User: Which surface of the target, a NIPSNAP domain-containing protein from the Terrabacteria group, does this 65-residue minibinder cover?

Target: MTTDRVFELRTYYAAPGKLDALHRRFREHTLALFAKHGMELVAFFSPTDEPDRDNALVYVLAFPDRASADQAWDAFRADPEWISVKSASEVDGSLTERVESVFLSPTDYSPLR

Starting binder: SLIEEYVASFPTEEDKVAEHMKLGAELRRLEREAARSGGGSPEMQARMAELRRIQAVFREALLND

This is the structural model for those sequences.
């Protein structure tokens, strides 16, 4: 008997002119910090079509359950290493204009479970 | 709501993270005490429920990571 993980789909809409800096922060810092806090990296995408082409970063994380997701995010946000990275990368304003998040359970027919 | 107003009263993300951490520590302490006493008193249960509601609002406000 297996228990299904929960997934989180996140969409970051970059602030004007900040998409390359947002990708750089993910590449150089954010992914390692996610892994440090046990946040499983599933997939990272750029939208191909309007309206979000060249404007957003879309990605999926996995967690053992919803409580674990809340705990991991709390720890990530409180991590002094993350706080320093975020502060340094955002001296000229936030890299993101808006973030959307939805938590998901896989369907019984999903290849990804 | 009063919880939303409370959370908004912390002007920066750093201020919100600090308060969120403080409330998390209190919740963890209460959970440990409740585990030792069979779920805790009704007053402890009510405080834990309140803290969880406040944490949810902080997490929503801090979504921009």
């Amino acid at each position: 008997m297996t228990t299904d993980r929960v997934f989180e789909l996140r969409t970051y809409y970059a602030a004007p002119g900040k998409l390359d800096a947002l990708h750089r922060r993910f590449r150089e810092h954010t992914l390692a910090l996610f892994a440090k806090h046990g946040m499983e990296l599933v997939a990272f995408f750029s939208p191909t079509d309007e309206p979000d082409r060249d404007n957003a970063l879309v990605y999926v994380l996995a967690f053992p359950d919803r409580a674990s997701a809340d705990q991991a995010w709390d720890a990530f946000r409180a991590d002094p290493e993350w706080i320093s990275v975020k502060s340094a990368s955002e001296v000229d304003g936030s890299l993101t204009e808006r973030v959307e998040s939805v938590f998901l359970s896989p369907t019984d027919y999903s290849p990804l479970r | 709501s009063l919880i939303e107003e409370y959370v908004a009263s912390f002007p920066t993300e750093e201020d919100k993270v600090a308060e969120h951490m403080k409330l998390g520590a209190e919740l963890r302490r209460l959970e440990r005490e409740a585990a030792r006493s069979g779920g805790g008193s009704p007053e402890m249960q009510a405080r834990m429920a309140e803290l969880r509601r406040i944490q949810a609002v902080f997490r929503e406000a801090l979504l921009n990571d």

Reply: The site spans a helical stretch and nearby strands and loops, although the starting binder has no reliable placement. Structures and binding outcomes here are all computed, with nothing measured. Each variant mutates the binder and is compared with the parent, the best design so far.

User: Is p.His20Lys better, worse or the same for binding?

Reply: About the same, by prediction, so the parent stays. Lys20, in the binder's second helix, rests against target Asp74 and forms a salt bridge with it. The charges suit each other, but that alone brings no clear gain.

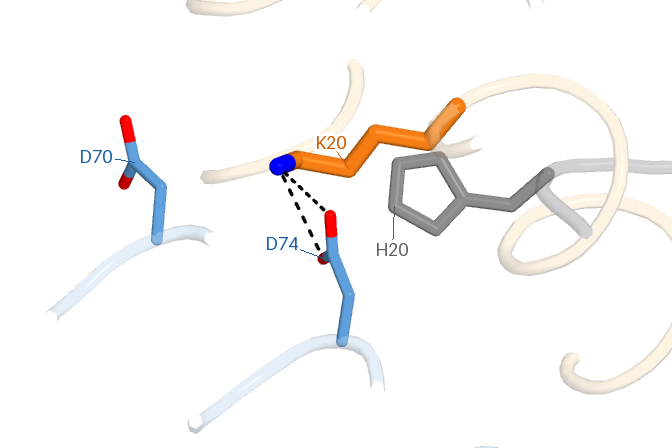
The p.His20Lys site beside target Asp70 and Asp74, with the old side chain gray, the new one orange and target residues blue. In every panel, a dashed line is a polar contact in that particular model; only those that persist from model to model count as bonds in the text.

User: Would you estimate that p.Glu60Gln strengthens, weakens or preserves binding?

Reply: Preserves it, by this estimate, and the mutation is not kept. It removes a negative charge from the third helix, but Gln60 finds no lasting partner on the target.

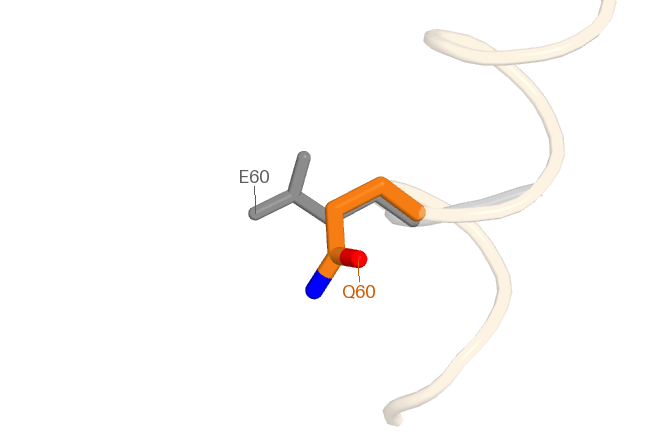
The p.Glu60Gln site, with no target residue near enough to draw.

User: What's the binding outcome of p.Asp65Ile?

Reply: No meaningful shift is predicted, and the parent stays. Trading the acid at the tip of the binder's tail for a hydrophobic side chain leaves the placement uncertain.

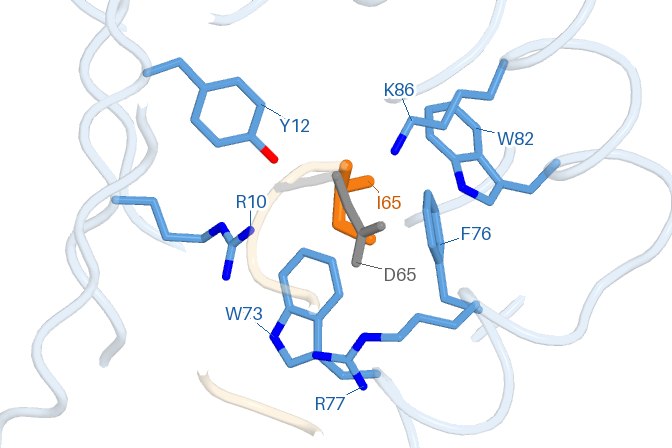
The p.Asp65Ile site, with target residues including Arg10, Trp82 and Lys86.

User: Is p.Glu14Gln + p.His20Lys + p.Glu43Ala expected to increase affinity?

Reply: Yes, an increase is expected, and this becomes the parent. In the second helix, Gln14 lies against target Ile83, while Lys20 again pairs with target Asp74. Ala43, in the third helix, makes no consistent contact. A neutral amide may suit hydrophobic Ile83 better than an acid does, but no single mutation can take the credit.

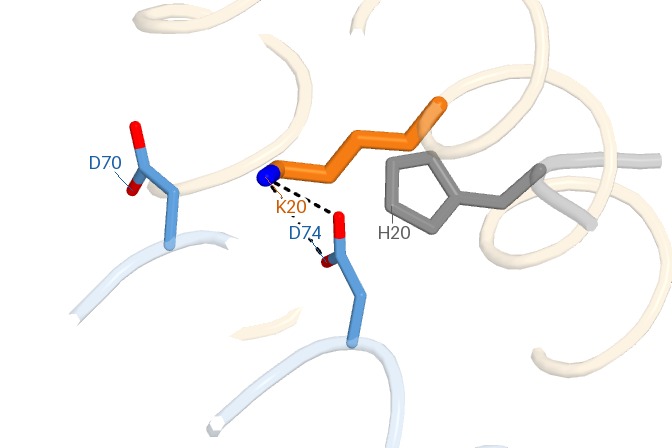
The p.His20Lys mutation with target Asp70 and Asp74.

User: I only have budget for variants that improve binding. Does p.Val17Leu + p.Asp65Ser qualify?

Reply: It qualifies; predicted binding goes up, and both mutations carry forward. Val17, in the second helix, touches target Arg77 and Ala78, and the longer leucine also reaches Asp74. Binder Lys20 gains a salt bridge to target Asp70. Position 65 only grazes the target before and after, and the two contributions cannot be separated.

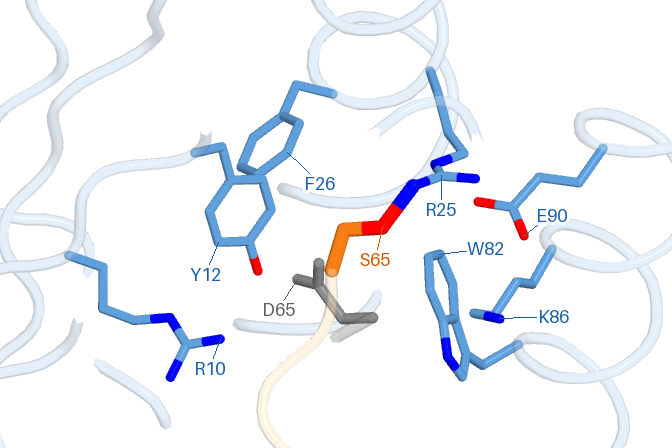
The p.Asp65Ser site, with target residues including Arg10, Trp82 and Lys86.

User: Would p.Leu17Glu + p.Arg59Gln + p.Leu63Val lose grip on the target?

Reply: Yes, its predicted grip loosens greatly, and it is dropped. In the parent, Leu17 touches target Asp74, third-helix Arg59 sits near target Arg66, and tail residue Leu63 rests on target Val99. The variant has no dependable placement. An acid beside Asp74 could be repelled, though any of these mutations might be responsible.

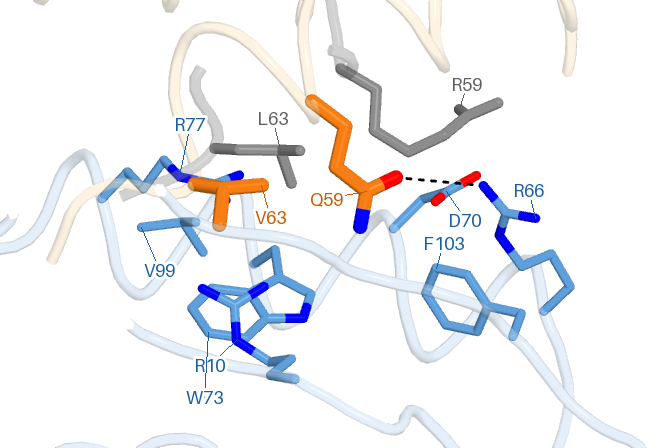
The p.Arg59Gln + p.Leu63Val sites, with target residues including Arg66, Val99 and Phe103.

User: Is p.Gln14Asp + p.Leu62Tyr + p.Ser65Gln better than the parent, worse or the same?

Reply: Far worse, by prediction, so the parent stays. Its Gln14 touches target Ile83 and hydrogen-bonds to the backbone of target Arg77. Its Leu62, ending the third helix, lies against that arginine and offers it a backbone hydrogen bond, while Ser65 is hardly engaged. The variant cannot be placed reliably, so the new charge and added bulk are only suspects.

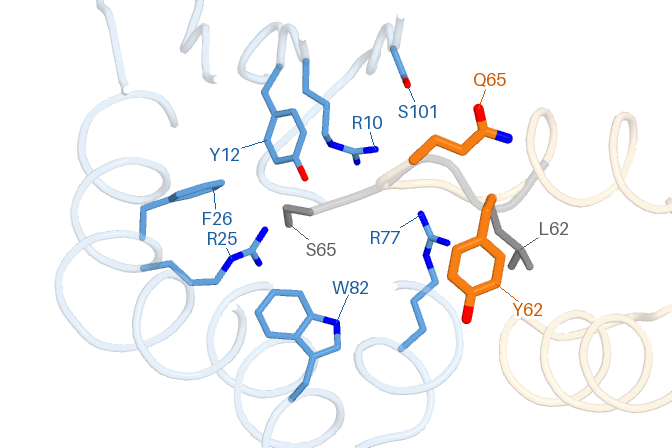
The p.Leu62Tyr + p.Ser65Gln sites, overlaid on the parent's pose near target Arg10, Arg77 and Trp82.

User: What is your best estimate for p.Leu17Val + p.Arg28Asn: stronger, weaker or preserved binding?

Reply: Weaker, by this estimate, and neither is kept. Val17 retains target Arg77 and Ala78 but loses Asp74, and binder Lys20 loses its bridge to target Asp70. Farther along the second helix, Arg28 leans on target Gln71, which Asn28 scarcely reaches. Shortening either side chain may account for the decline.

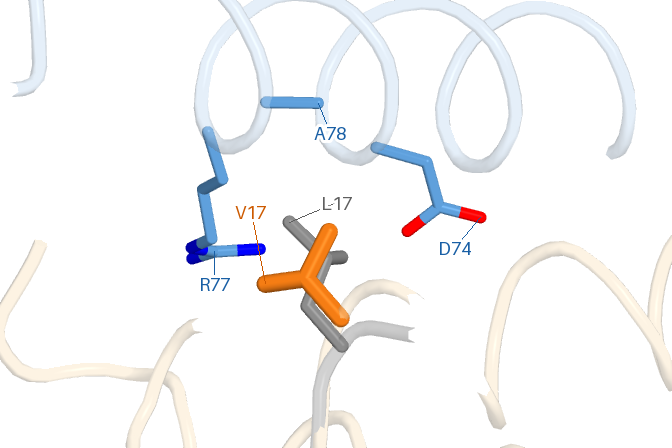
The p.Leu17Val site with target Asp74, Arg77 and Ala78.

User: What does p.Leu17Gln do to binding?

Reply: A reduction is predicted, so leucine stays. Gln17 still touches target Arg77 and replaces packing against target Asp74 with hydrogen bonds, while binder Met21 picks up target Ala78. However, binder Gln14 loses its hydrogen bond to Arg77, and binder Lys20 loses its target Asp70 bridge and Asp74 packing. The disturbance to these neighbours probably outweighs the new bonds.

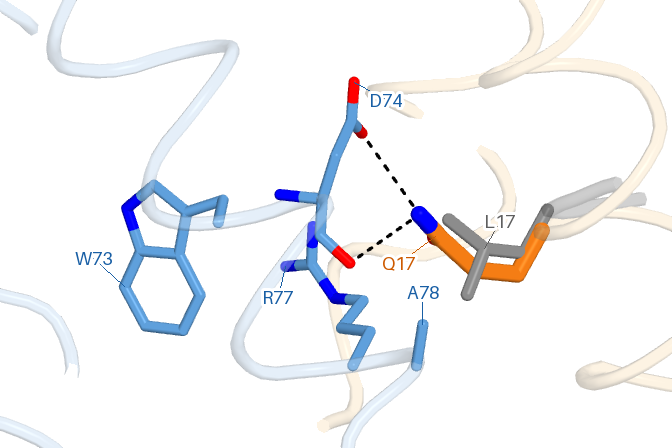
The p.Leu17Gln site with target Trp73, Asp74, Arg77 and Ala78.

User: Should I expect higher affinity from p.Asn64Ile?

Reply: No; no change is expected, and the parent stays. In the tail, Asn64 only brushes target Lys86 and Val99, and Ile64 only brushes target Thr96 through Val99. The extra hydrophobic surface apparently finds little to settle against.

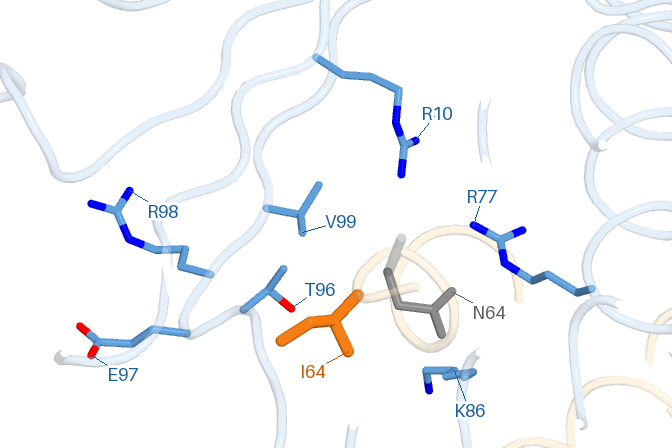
The p.Asn64Ile site, with target residues including Lys86, Thr96 and Val99.

User: Does p.Gln14Val + p.Leu63Trp qualify for my budget?

Reply: It doesn't; predicted binding falls sharply, with no trustworthy placement. Valine lacks the amide with which Gln14 can bond to the backbone of target Arg77, and tryptophan may be too large where Leu63 meets target Val99. Either explanation is an inference.

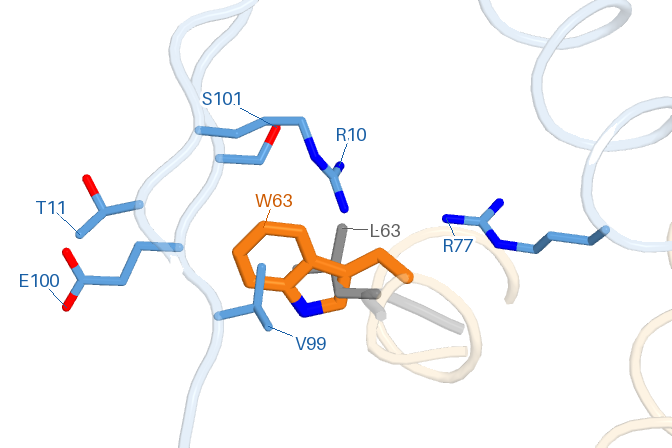
The p.Leu63Trp site, with target residues including Arg10, Val99 and Ser101.

User: If p.Leu62Ala + p.Asn64Ser were made, would it lose grip?

Reply: Yes, its modelled grip loosens, so the parent stays. Ala62 hardly reaches target Arg77, which Leu62 holds, and Ser64 gives up the light contacts of Asn64. Elsewhere, binder Glu13, Gln14 and Leu63 lose their respective contacts with target Lys86, Ile83 and Val99. Leu62 may help seat the wider interface, though its effect is not isolated.

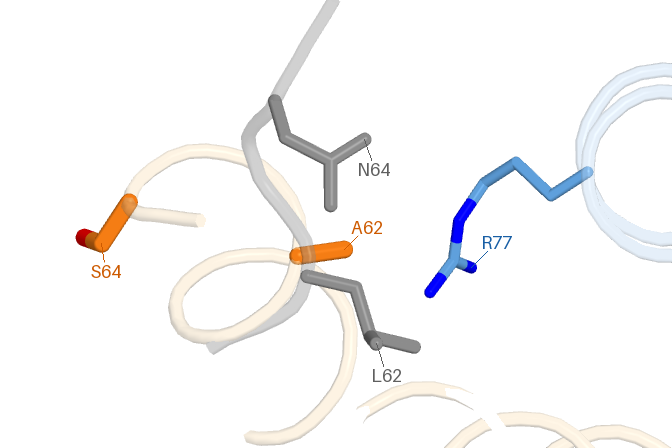
The p.Leu62Ala + p.Asn64Ser sites near target Arg77, with the parent overlaid on the new pose.

User: How does p.Arg59Asp + p.Leu62Tyr compare: better, worse or the same?

Reply: Far worse, by prediction, and it is discarded. Arg59 sits near the similarly charged target Arg66, so an acid looks attractive, yet the variant has no reliable placement. Tyrosine again replaces the leucine lying against target Arg77, so the charge reversal cannot be judged separately.

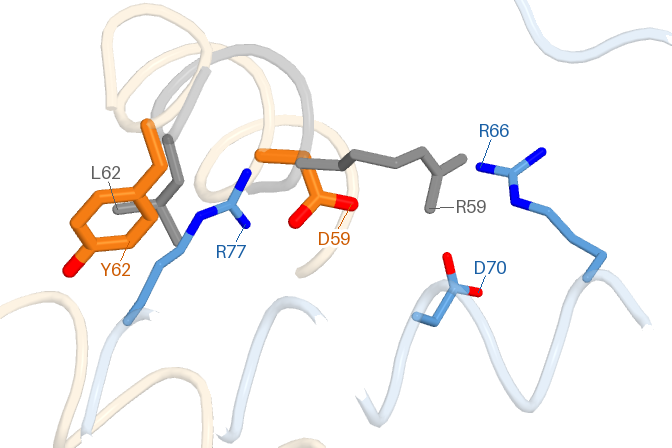
The p.Arg59Asp + p.Leu62Tyr sites with target Arg66, Asp70 and Arg77.

User: By your estimate, does p.Glu13Asp + p.Lys20His + p.Ser65Arg strengthen, weaken or preserve binding?

Reply: Weakens it greatly, by this estimate, so the parent stays. Its second helix carries salt bridges from Glu13 to target Lys86 and from Lys20 to target Asp70 and Asp74, while Ser65 skims target Lys86. Lost bridges or a bulky positive tail might matter, but the variant's placement is too uncertain to tell.

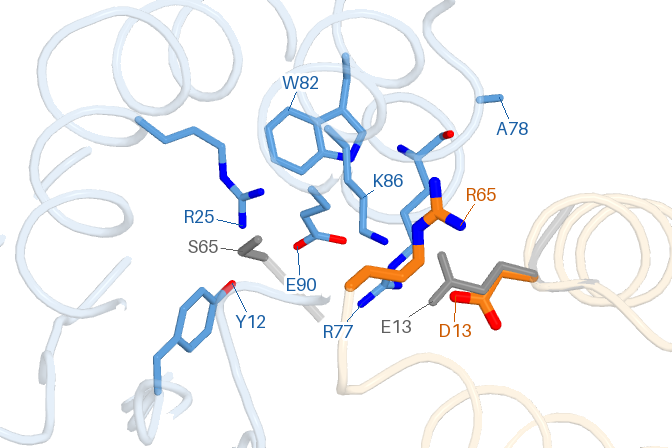
The p.Glu13Asp + p.Ser65Arg sites, overlaid on the parent's pose near target Arg77, Trp82 and Lys86.

User: What's the outcome of p.Glu13Asp alone?

Reply: An improvement is predicted, making this the parent. The shorter Asp13 loses the bridge to target Lys86 and has no stable contact, while the backbone of binder Asn64 gains a hydrogen bond to that lysine. Binder Lys20 also loses its target Asp70 bridge. Freeing Lys86 for the tail may help, but the contacts do not clearly explain the gain.

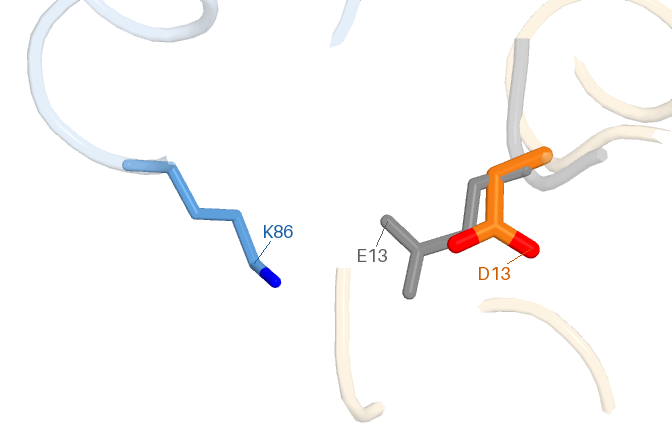
The p.Glu13Asp site with target Lys86.

User: Is p.Gln55Asn expected to raise affinity?

Reply: Yes, an increase is expected, and it carries forward. Gln55, in the third helix, has no regular partner, and Asn55 just grazes target Asp70. Binder Lys20 regains its bridge to that aspartate, while binder Asn64 loses its bond to target Lys86. The benefit may therefore be indirect.

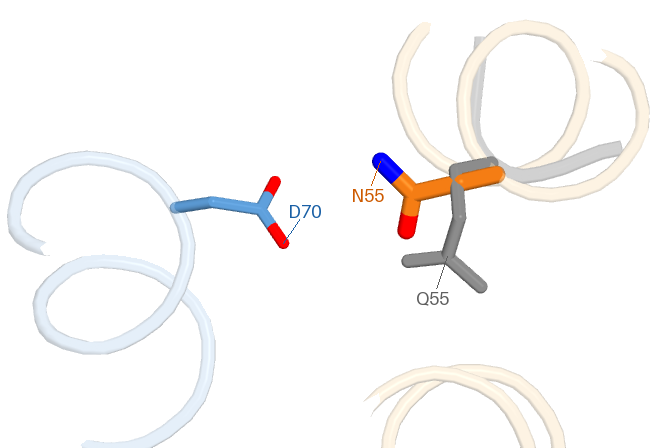
The p.Gln55Asn site with target Asp70.

User: Does p.Glu5Arg + p.Leu17Asn + p.Arg52Glu earn a place in my budget?

Reply: It does; predicted binding goes up, and all three carry forward. Where Leu17 offers only packing, Asn17 hydrogen-bonds to target Arg77 and the backbone of target Asp74, still lying against the arginine. Binder Gln14, Leu62 and Ser65 lose hydrogen bonds with Arg77, while Ser65 now rests against it and binder Lys20 brings a like charge close. Positions 5 and 52, in the first and third helices, have no steady contact before or after. Asn17 is a plausible contributor, but the charge swaps could matter too.

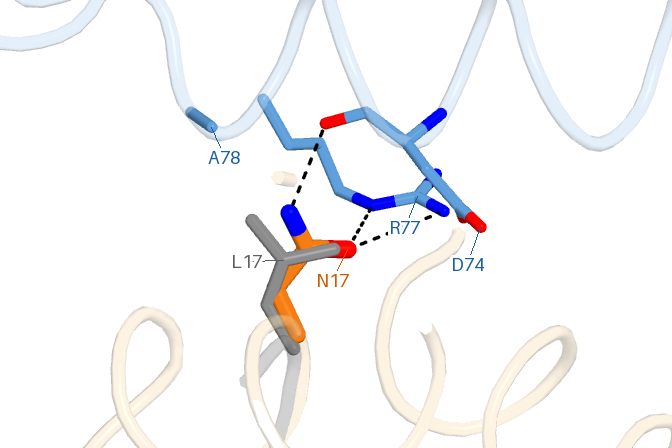
The p.Leu17Asn site with target Asp74, Arg77 and Ala78.

User: Would p.Met21Gln + p.Arg28Ser loosen the binder's hold?

Reply: Yes, a looser hold is predicted, and neither is kept. In the second helix, Gln21 touches target Asp74 as Met21 does, but Ser28 nearly loses the contact Arg28 makes with target Gln71. This echoes the Asn28 variant and suggests that reach matters there, although both variants carry another mutation.

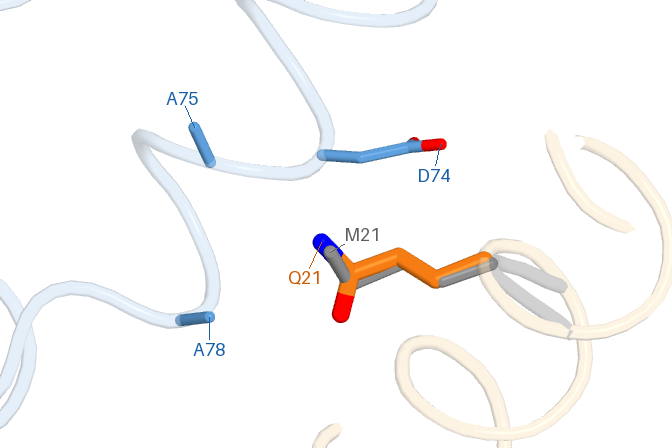
The p.Met21Gln site with target Asp74, Ala75 and Ala78.

User: Is p.Lys20His better, worse or the same as the parent?

Reply: Worse, by prediction, so lysine stays. His20 touches target Asp70 and hydrogen-bonds to target Asp74, but the salt bridges to them disappear. Neither removing the like charge near target Arg77 nor restoring the bond from binder Asn64 to target Lys86 compensates. Since lysine makes little difference in the starting binder, its charge seems to pay off only with support from the remaining interface.

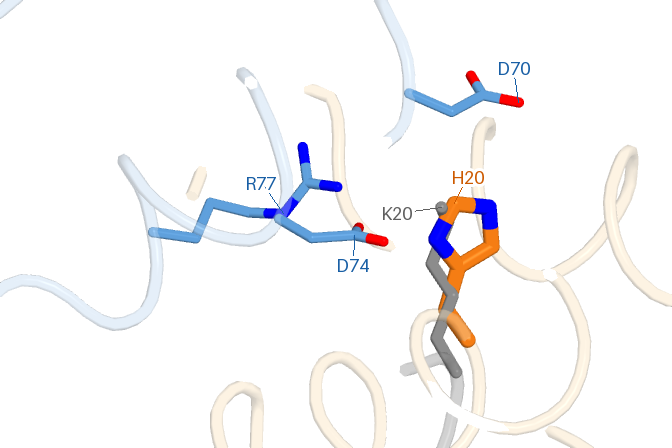
The p.Lys20His site with target Asp70, Asp74 and Arg77.

User: Which design is best overall?

Reply: The current parent, p.Glu5Arg + p.Glu13Asp + p.Glu14Gln + p.Val17Asn + p.His20Lys + p.Glu43Ala + p.Arg52Glu + p.Gln55Asn + p.Asp65Ser. It is predicted to bind far better than the start, with a confidently modelled interface.

Its sequence: SLIERYVASFPTDQDKNAEKMKLGAELRRLEREAARSGGGSPAMQARMAELERINAVFREALLNS

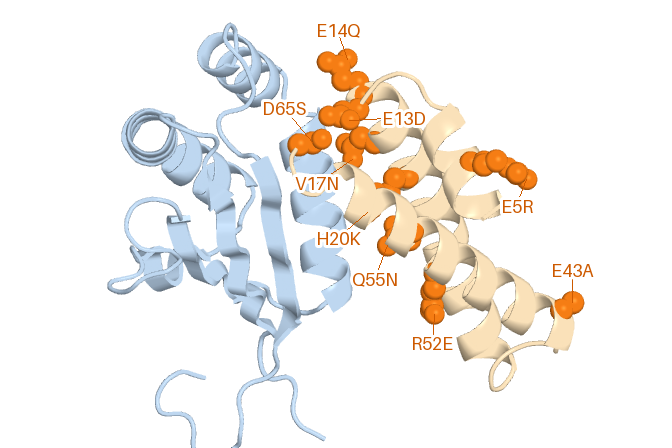
The whole complex, with the target pale blue, the binder pale orange and side chains that differ from the start as orange spheres.

User: What does this target want from a binder?

Reply: Along the binder's second helix, the predictions favor a neutral glutamine at 14 against target Ile83 and a positive lysine at 20 pairing with target Asp70 and Asp74. Position 17 accommodates leucine for packing or asparagine for hydrogen bonds around target Asp74 and Arg77, whereas glutamine fares worse than leucine. Methionine at 21 and arginine at 28 seem worth keeping against target Asp74 and Gln71. At the margins, the shorter Asp13 and Asn55 are each favored despite little direct contact.

Toward the binder's other end, Arg59 forms a salt bridge with target Glu8, hydrogen-bonds to target Ser101 and lies on target Phe103, which may offset the nearby like charge. The predictions favor leucines at 62 and 63 against target Arg77 and Val99, and a small serine at 65 beside target Arg77 and Trp82. Binder Asn64 hydrogen-bonds to target Thr96, though an earlier parent tolerates isoleucine there.

They disfavor variants with aspartate or valine at 14, glutamate at 17, short side chains at 28, a replaced Arg59, smaller or aromatic residues at 62 and 63, or long ones at 65. Those cautions are tentative, since each comes from mutations made in combination.